# Shaping an antibody Fv against a DUF192 protein

The target is a DUF192 domain-containing protein from Bacilli. The site is mostly loops, with a short stretch of strand and part of a helix.

Target sequence: MSGVHFFVGGEILIATLSHSENVIAKNVKKAYSFPKRLRGLLFTKSLDPHSGIHIKPCRSVHTYFMKYPIDIVYLDKQNRIVGLEHFVSPGKRGLHFESAYSVLELAAGRIEELGLQEGQPINIKPKGEKAS

Starting Fv: VH: DVQLQESGPSLVKPSQTLSLTCSVTGDPSRKRALSWIRKFPGNRLEYMGYVYNKRNIYYNPSLKSRISITRDTSKNQYYLDLNSVTTEDTATYYCANLTFRYWGQGTLVTVSA VL: DIVLTQSPATLSVTPGNSVSLSCRASQSVDQYLHWYQQKSHESPRLLIKAASQRASGIPSRFSGSGSGTDFTLSINSVETEDFGMYFCQQSLSRPFTFGGGTKLEIK

Folding the sequences together gives this model.
């Protein structure tokens, strides 16, 4: 299933904390195809506080060729947080987590602002669906 | 509200280890990342580093051989150890959250013979 | 390390007048530049985040502008409680660094 299914309906996602439904990011790009996973946020100028990118499958990322810092949230197959990296500068290699299956990249400072912690479950759904 | 307070000795002799504690109250999660910052005489601020957990720690390279930042989650306390101090380490030491929105009151540490 | 240079070092002003404080970065920090106020015997207080966004509870007389290497903190109609030190800080690259500060004092 190539690019056609990639663009059907849900290209933009919303991420929320499962228990509180507090919004993590309203405008999350879907990066599930190989080209999108490679591209990520490269060469973008900035990332506003409500934007992000969900990269799946993915266990580790890097910030080479990035222009701004980011926060990195590592998720398992059940979308539970298994790792966090705060304020990762451009030009760095991210950590590797064996249980990670996908990565949610957020604007720098969002992990602290939202109080995200390992073990928390996250809902990631097409924009327009509010309940998990 | 989250409140931070530094504690420790106000006087340390050269070559000794400076050890400070940051106590956090009003944070029921007890799992925040925590930074240390110091302000020298003359108002120069220096970011020292932070701790989140054993795999996510950062130390300013200027201090990396001398600094250790640790935490005790059960007490909701964070610790700064700075080894082999000199008089140039005389400063007011602050703890703060990672985005510097919440700061402790600061504690002056003088390094003197 | 990214060096932040603040000017002037000291700024004397009569309450009611407006001032601008400058912060210049040794390399681009994009919009990852923040401003803090520190009064005597107090901890730093976040005023402006991300170059231009006022922090919660900060009066509208404070505003920030700039991007890249040149940033300005403006205080419109200075009040007596505004006197103290002002610092800029960058969060683009670790270690995070602070400017040397500008002292705002009564003329």
């Amino acid at each position: 299933m190539s690019g056609v299914h990639f663009f059907v309906g849900g290209e933009i996602l919303i991420a929320t904390l499962s228990h509180s439904e507090n919004v993590i990011a309203k405008n999350v790009k879907k990066a599930y195809s190989f080209p999108k996973r490679l591209r990520g946020l490269l060469f973008t100028k900035s990332l506003d506080p409500h934007s992000g990118i969900h990269i799946k499958p993915c266990r580790s990322v890097h910030t080479y060729f990035m222009k701004y810092p980011i926060d990195i949230v590592y998720l398992d197959k059940q979308n539970r947080i298994v790792g966090l990296e705060h304020f990762v500068s451009p030009g760095k290699r991210g950590l590797h987590f064996e249980s990670a299956y996908s990565v949610l990249e957020l604007a720098a400072g969002r992990i602290e602002e939202l109080g995200l912690q390992e073990g928390q479950p996250i809902n990631i759904k097409p924009k327009g669906e509010k309940a998990s | 509200d989250v409140q931070l307070q530094e504690s420790g000795p106000s006087l340390v002799k050269p070559s000794q280890t400076l050890s400070l504690t940051c106590s956090v109250t009003g944070d029921p999660s007890r799992k925040r990342a925590l930074s240390w910052i110091r302000k020298f005489p003359g108002n120069r601020l220096e970011y020292m580093g932070y701790v989140y957990n054993k795999r996510n720690i950062y130390y300013n390279p200027s201090l990396k051989s001398r600094i250790s930042i640790t935490r005790d989650t059960s007490k909701n306390q964070y610790y700064l150890d700075l080894n082999s101090v000199t008089t140039e380490d005389t400063a007011t030491y602050y703890c703060a959250n990672l985005t510097f929105r919440y700061w402790g009151q600061g504690t002056l540490v003088t390094v003197s013979a | 390390d990214i060096v932040l240079t603040q000017s002037p070092a000291t700024l004397s002003v009569t309450p009611g007048n407006s001032v601008s404080l400058s912060c210049r970065a040794s390399q681009s920090v994009d919009q990852y530049l923040h401003w803090y106020q520190q009064k005597s015997h107090e901890s730093p207080r976040l005023l402006i985040k991300a170059a231009s966004q006022r922090a919660s509870g900060i009066p509208s007389r404070f505003s920030g502008s700039g991007s890249g290497t040149d940033f300005t903190l403006s205080i419109n109609s200075v009040e007596t409680e505004d006197f103290g030190m002002y610092f800029c800080q960058q969060s683009l690259s670790r270690p995070f660094t602070f400017g040397g500060g500008t002292k705002l004092e009564i003329k």

Every structure and outcome here is computed, and none has been tested by experiment. Residues are numbered sequentially along each chain, and the binder's are marked VH or VL. Each step mutates the best design so far.

## The second and third VH loops

Would VH Asn53Arg be preferred over the starting design for engaging the target?

Prediction: no, the starting design binds better. In CDR-H2, VH Asn53 hydrogen-bonds to target Glu118. Arginine might seem a natural partner for glutamate, but the variant cannot be placed reliably. The longer side chain may not fit.

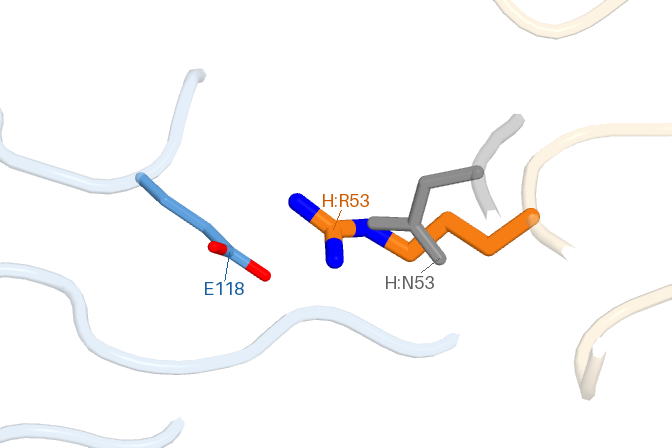
VH Asn53Arg near target Glu118, with the old side chain gray, the new one orange and the target blue. Each close-up shows one of several predicted models, with close polar atoms joined by dashes; the text counts only contacts that most of the models share.

Is the VH Leu98His variant a weaker or stronger partner?

Prediction: weaker, it appears. VH Leu98, in CDR-H3, rests against target His86, Phe87 and Glu112. With histidine the binding position becomes uncertain, perhaps because a polar ring suits this spot less than an aliphatic side chain.

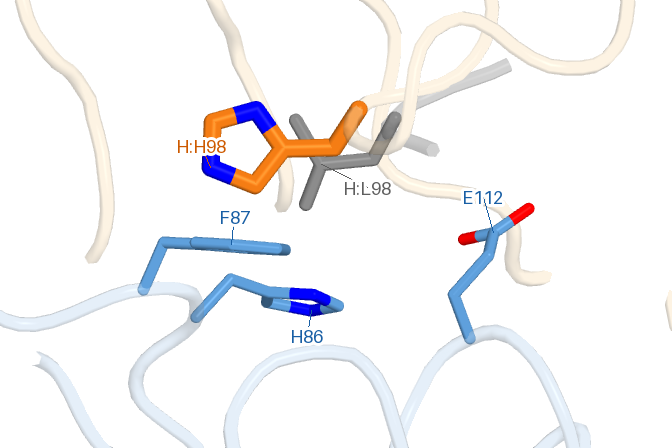
VH Leu98His with target His86, Phe87 and Glu112.

Is VH Tyr52Val going to bind the target worse?

Prediction: yes, worse. The CDR-H2 tyrosine lies against target Leu84, whereas the valine variant finds no dependable arrangement. Valine is hydrophobic too, but probably too short to replace the ring.

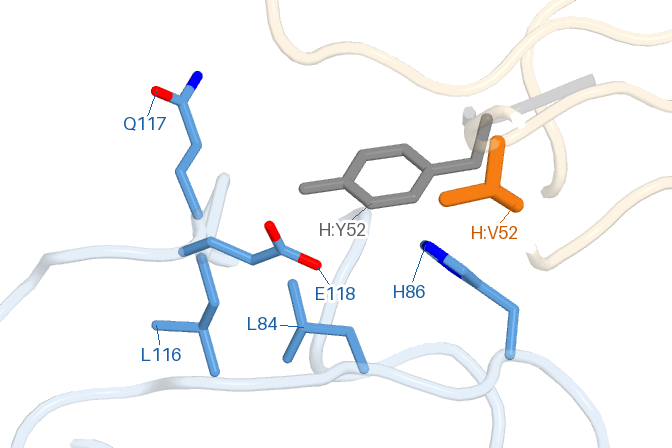
VH Tyr52Val, overlaid on the earlier design's pose, with target Leu84, His86 and Glu118.

Would you expect VH Asn56Asp to loosen the binder's hold?

Prediction: no, it tightens it greatly. In CDR-H2, VH Asn56 hydrogen-bonds to the backbone of target Leu84. Aspartate instead nestles against target His86, hydrogen-bonding to both its backbone and its side chain. A carboxylate is a good acceptor, which plausibly suits both.

Nearby, VH Tyr50 now touches target His86 and bonds to its backbone, and VH Tyr52 bonds to target Glu118. VH Thr99 leaves target Phe87, and VL Tyr32 leaves target Pro69. This becomes the best design so far, and the mutation is carried forward.

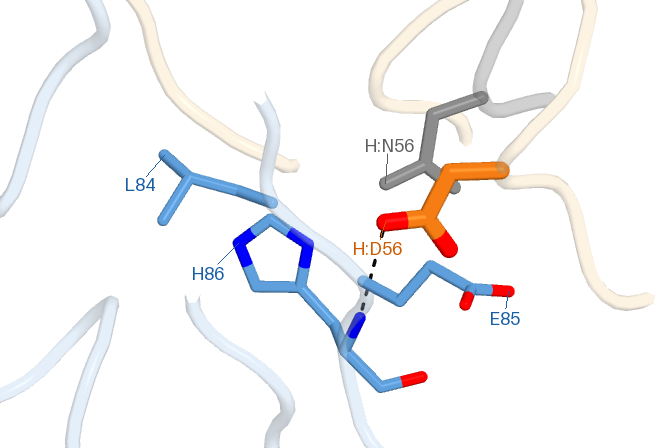
VH Asn56Asp with target Leu84, Glu85 and His86.

## Around target Phe87 and Glu112

Would VL Arg94Ile be preferred over the best design so far?

Prediction: no; neither binds better. VL Arg94, in CDR-L3, leans on target Phe87 and hydrogen-bonds to its backbone and to target Ser89. Isoleucine only grazes Ser89, so those contacts seem dispensable. Arginine stays.

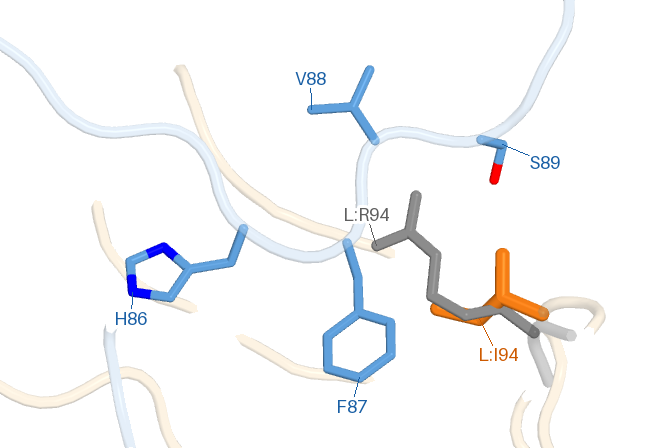
VL Arg94Ile beside target residues His86 through Ser89.

Does VH Asn97Trp make a weaker or stronger partner?

Prediction: weaker, it appears. The CDR-H3 asparagine touches and hydrogen-bonds to target Glu112, while tryptophan makes no lasting contact. VH Arg32 and Ala33 gain bonds to Glu112, but VH Tyr50 no longer rests on target His86, and VL Arg94 leaves target Phe87. The bulky ring may shift the interface.

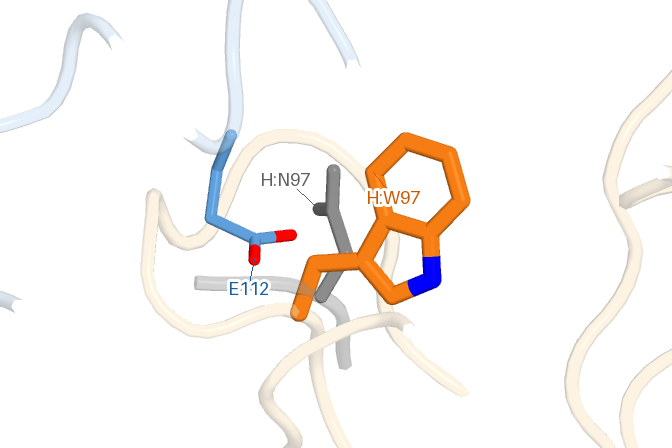
VH Asn97Trp with target Glu112.

Is VH Arg32Lys going to bind worse?

Prediction: yes, worse. In CDR-H1, VH Arg32 forms a salt bridge with target Glu112. Lysine keeps the charge but lies against target Gln117 instead. Positive charge alone is evidently not enough here.

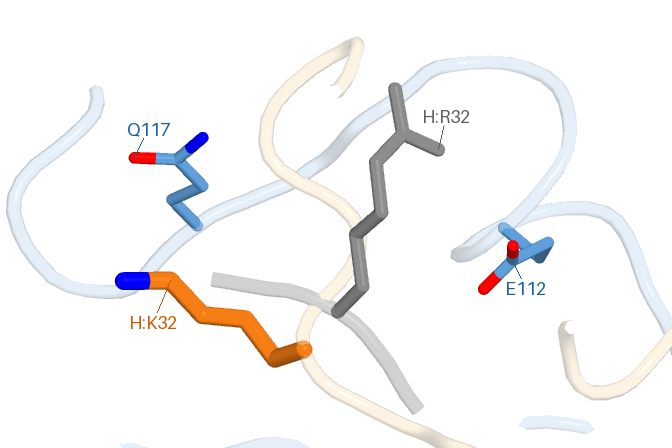
VH Arg32Lys with target Glu112 and Gln117.

Would you expect VL Phe96Leu to loosen the hold?

Prediction: yes, it loosens. VL Phe96, in CDR-L3, meets target Phe87, a contact that leucine fails to maintain. An aromatic ring probably offers the reach and broad face that this partner needs.

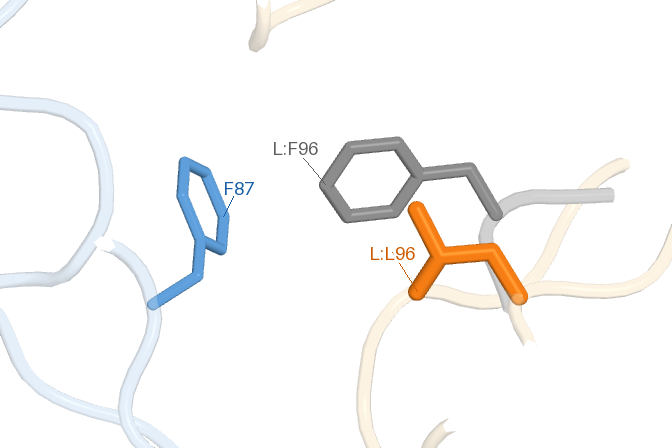
VL Phe96Leu with target Phe87.

## The target's Tyr68 loop and His86

Would VL Leu92Phe be preferred over the best design so far?

Prediction: no; neither binds better. In CDR-L3, leucine touches target Tyr68, and phenylalanine spreads across target Lys67, Tyr68 and Pro69. VH Thr99 and VL Ser91 also reach target Phe87, and VL Tyr32 reaches Pro69. However, VH Tyr50 loses its packing against target His86, and VL Arg94 loses its packing against Phe87 and its bond to target Ser89. Gains and losses may cancel, and leucine stays.

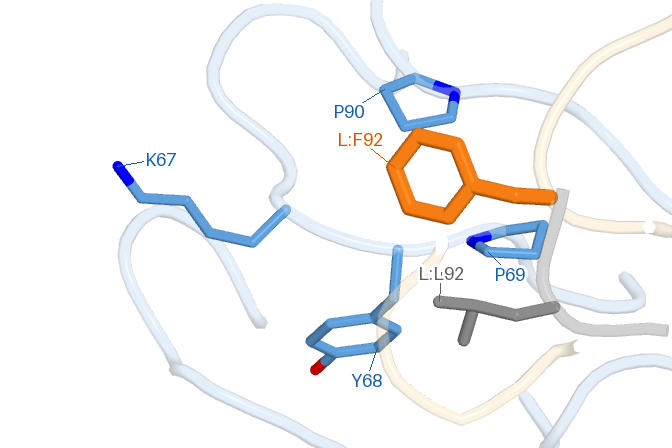
VL Leu92Phe with target Lys67, Tyr68, Pro69 and Pro90.

Is the VH Asp56Tyr variant a weaker or stronger partner?

Prediction: much weaker, it appears. Aspartate bonds to the backbone and side chain of target His86, while the tyrosine variant has no trustworthy placement. Taken with the asparagine result, this suggests the position favors a small, negatively charged acceptor.

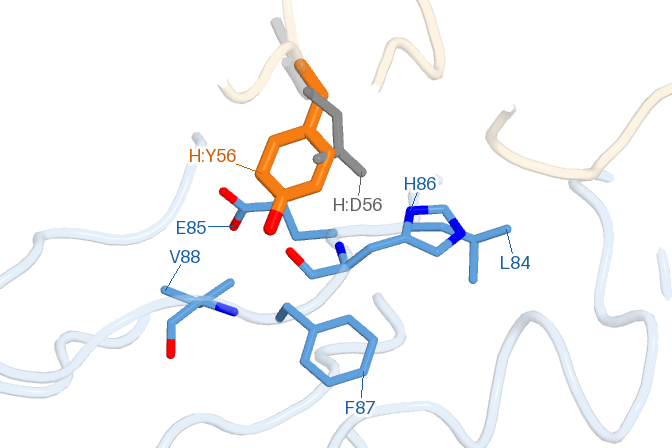
VH Asp56Tyr, overlaid on the earlier design's pose, beside target residues Leu84 through Val88.

Is VL Tyr32Lys going to bind worse?

Prediction: yes, worse. At this stage the CDR-L1 tyrosine hydrogen-bonds to the backbone of target Leu47. Lysine finds no consistent partner, and VL Arg94 loses its bond to target Ser89. A flexible chain may hold this position less well than a rigid ring.

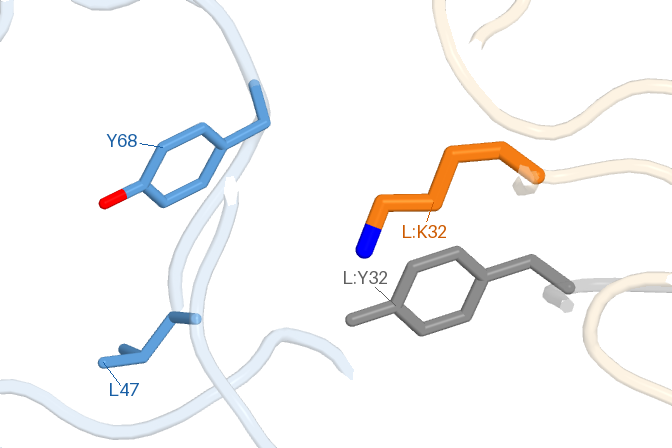
VL Tyr32Lys with target Leu47 and Tyr68.

## The first VH loop and the His86–Phe87 patch

Would you expect VH Ser29Met to loosen the hold?

Prediction: no, the hold is essentially unchanged. This CDR-H1 serine just brushes target Gln117, and methionine makes no persistent contact. The position seems too peripheral to matter much, and serine stays.

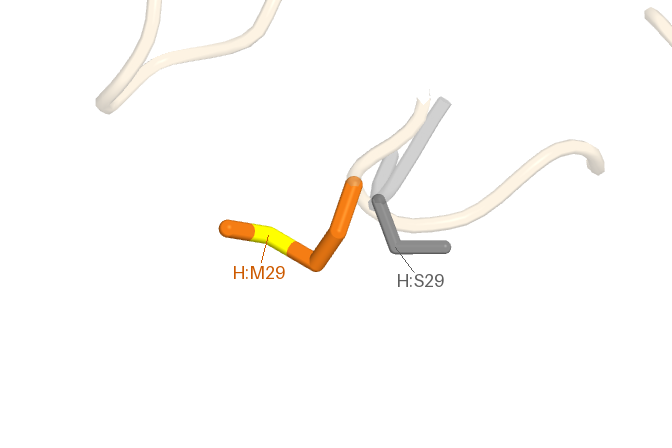
VH Ser29Met, with no target residue close enough to draw.

Would VH Arg32Tyr be preferred over the best design so far?

Prediction: yes, it binds better. The salt bridge to target Glu112 disappears, and tyrosine hardly reaches that residue. The backbone of neighboring VH Ala33 gains a hydrogen bond to Glu112, while VL Arg94 lets go of target Phe87.

The ring may help position the loop, but the contacts do not fully explain the gain: the VH Ala33 bond also appears with VH Asn97Trp, which fares worse. This is now the best design so far, and the mutation is carried forward.

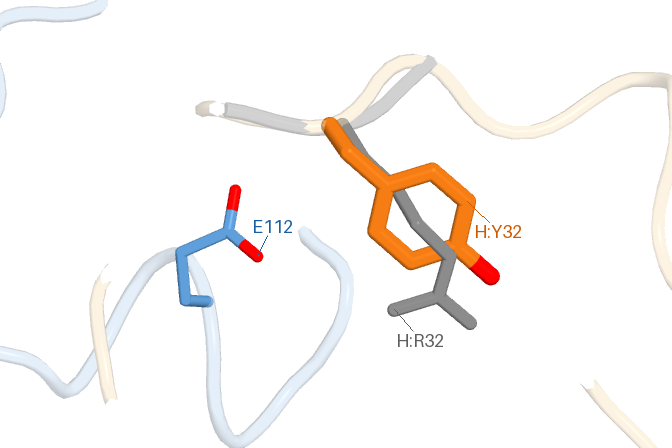
VH Arg32Tyr with target Glu112.

Does VL Phe96Trp make a weaker or stronger partner?

Prediction: apparently neither. Tryptophan rests on target Phe87 as phenylalanine does, and VL Arg94 regains its bond to that residue's backbone. Unlike leucine, either ring seems to serve. Phenylalanine stays.

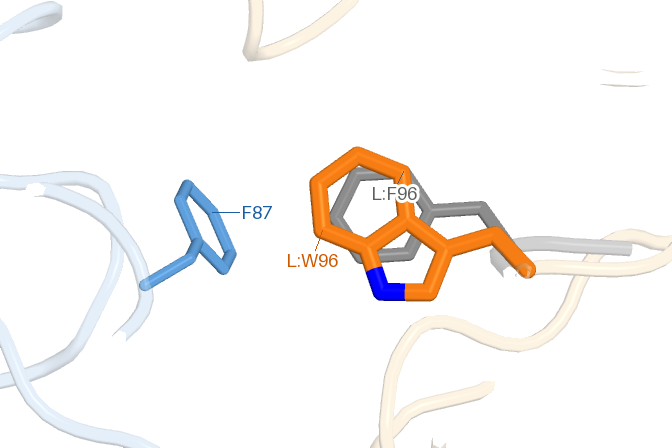
VL Phe96Trp with target Phe87.

Is VH Tyr50Pro going to bind worse?

Prediction: yes, far worse. VH Tyr50, in CDR-H2, hydrogen-bonds to the backbone of target His86, and the proline variant cannot be positioned with any certainty. Proline lacks the hydroxyl and may also distort the binder's backbone.

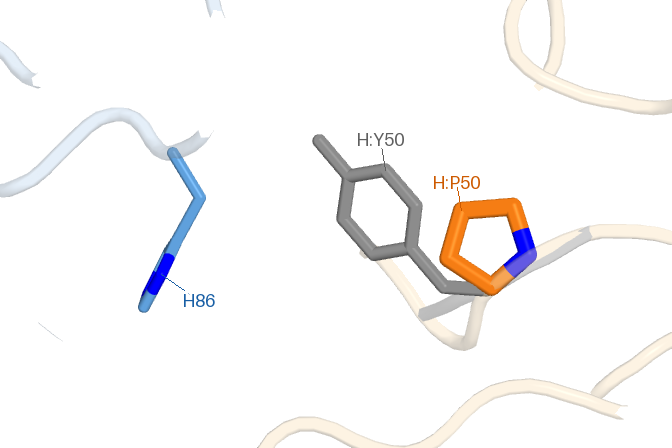
VH Tyr50Pro with target His86.

## The whole interface

The best design overall carries VH Arg32Tyr/Asn56Asp. It is predicted to bind far better than the start, with moderate confidence in the modelled interface.

Final Fv: VH: DVQLQESGPSLVKPSQTLSLTCSVTGDPSRKYALSWIRKFPGNRLEYMGYVYNKRDIYYNPSLKSRISITRDTSKNQYYLDLNSVTTEDTATYYCANLTFRYWGQGTLVTVSA VL: DIVLTQSPATLSVTPGNSVSLSCRASQSVDQYLHWYQQKSHESPRLLIKAASQRASGIPSRFSGSGSGTDFTLSINSVETEDFGMYFCQQSLSRPFTFGGGTKLEIK

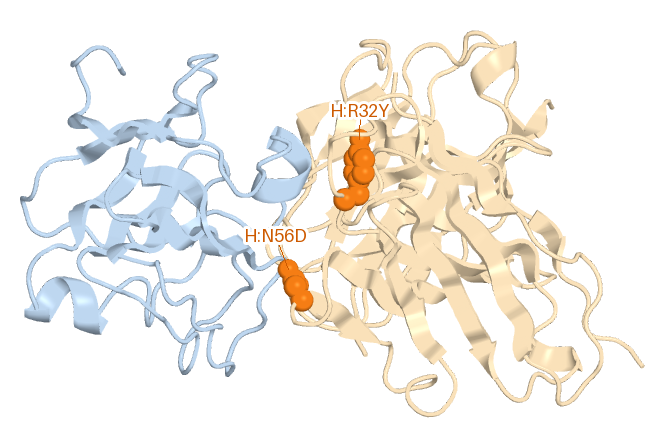
The final complex, with the target pale blue, the binder pale orange and the mutated side chains as orange spheres.

What does this target want from a binder? Around target His86, the predictions favor a small carboxylate at VH 56 and tyrosines at VH 50 and 52, the latter also reaching target Leu84 and Glu118. Against target Phe87, they favor leucine at VH 98 and an aromatic ring at VL 96.

Target Glu112 is met by VH Asn97, the VH Ala33 backbone and, in the final model, a salt bridge from VH Arg30. At VH 32, tyrosine is favored over either positive residue tried. Beside target Tyr68, tyrosine suits VL 32, and leucine or phenylalanine suits VL 92. VH 29 and VL 94 tolerate the replacements tried.

The predictions argue against bulky residues at VH 53, 56 and 97, histidine at VH 98, and giving up the rings at VH 50, VH 52, VL 32 or VL 96. Extra contacts or a matching charge do not by themselves improve predicted binding.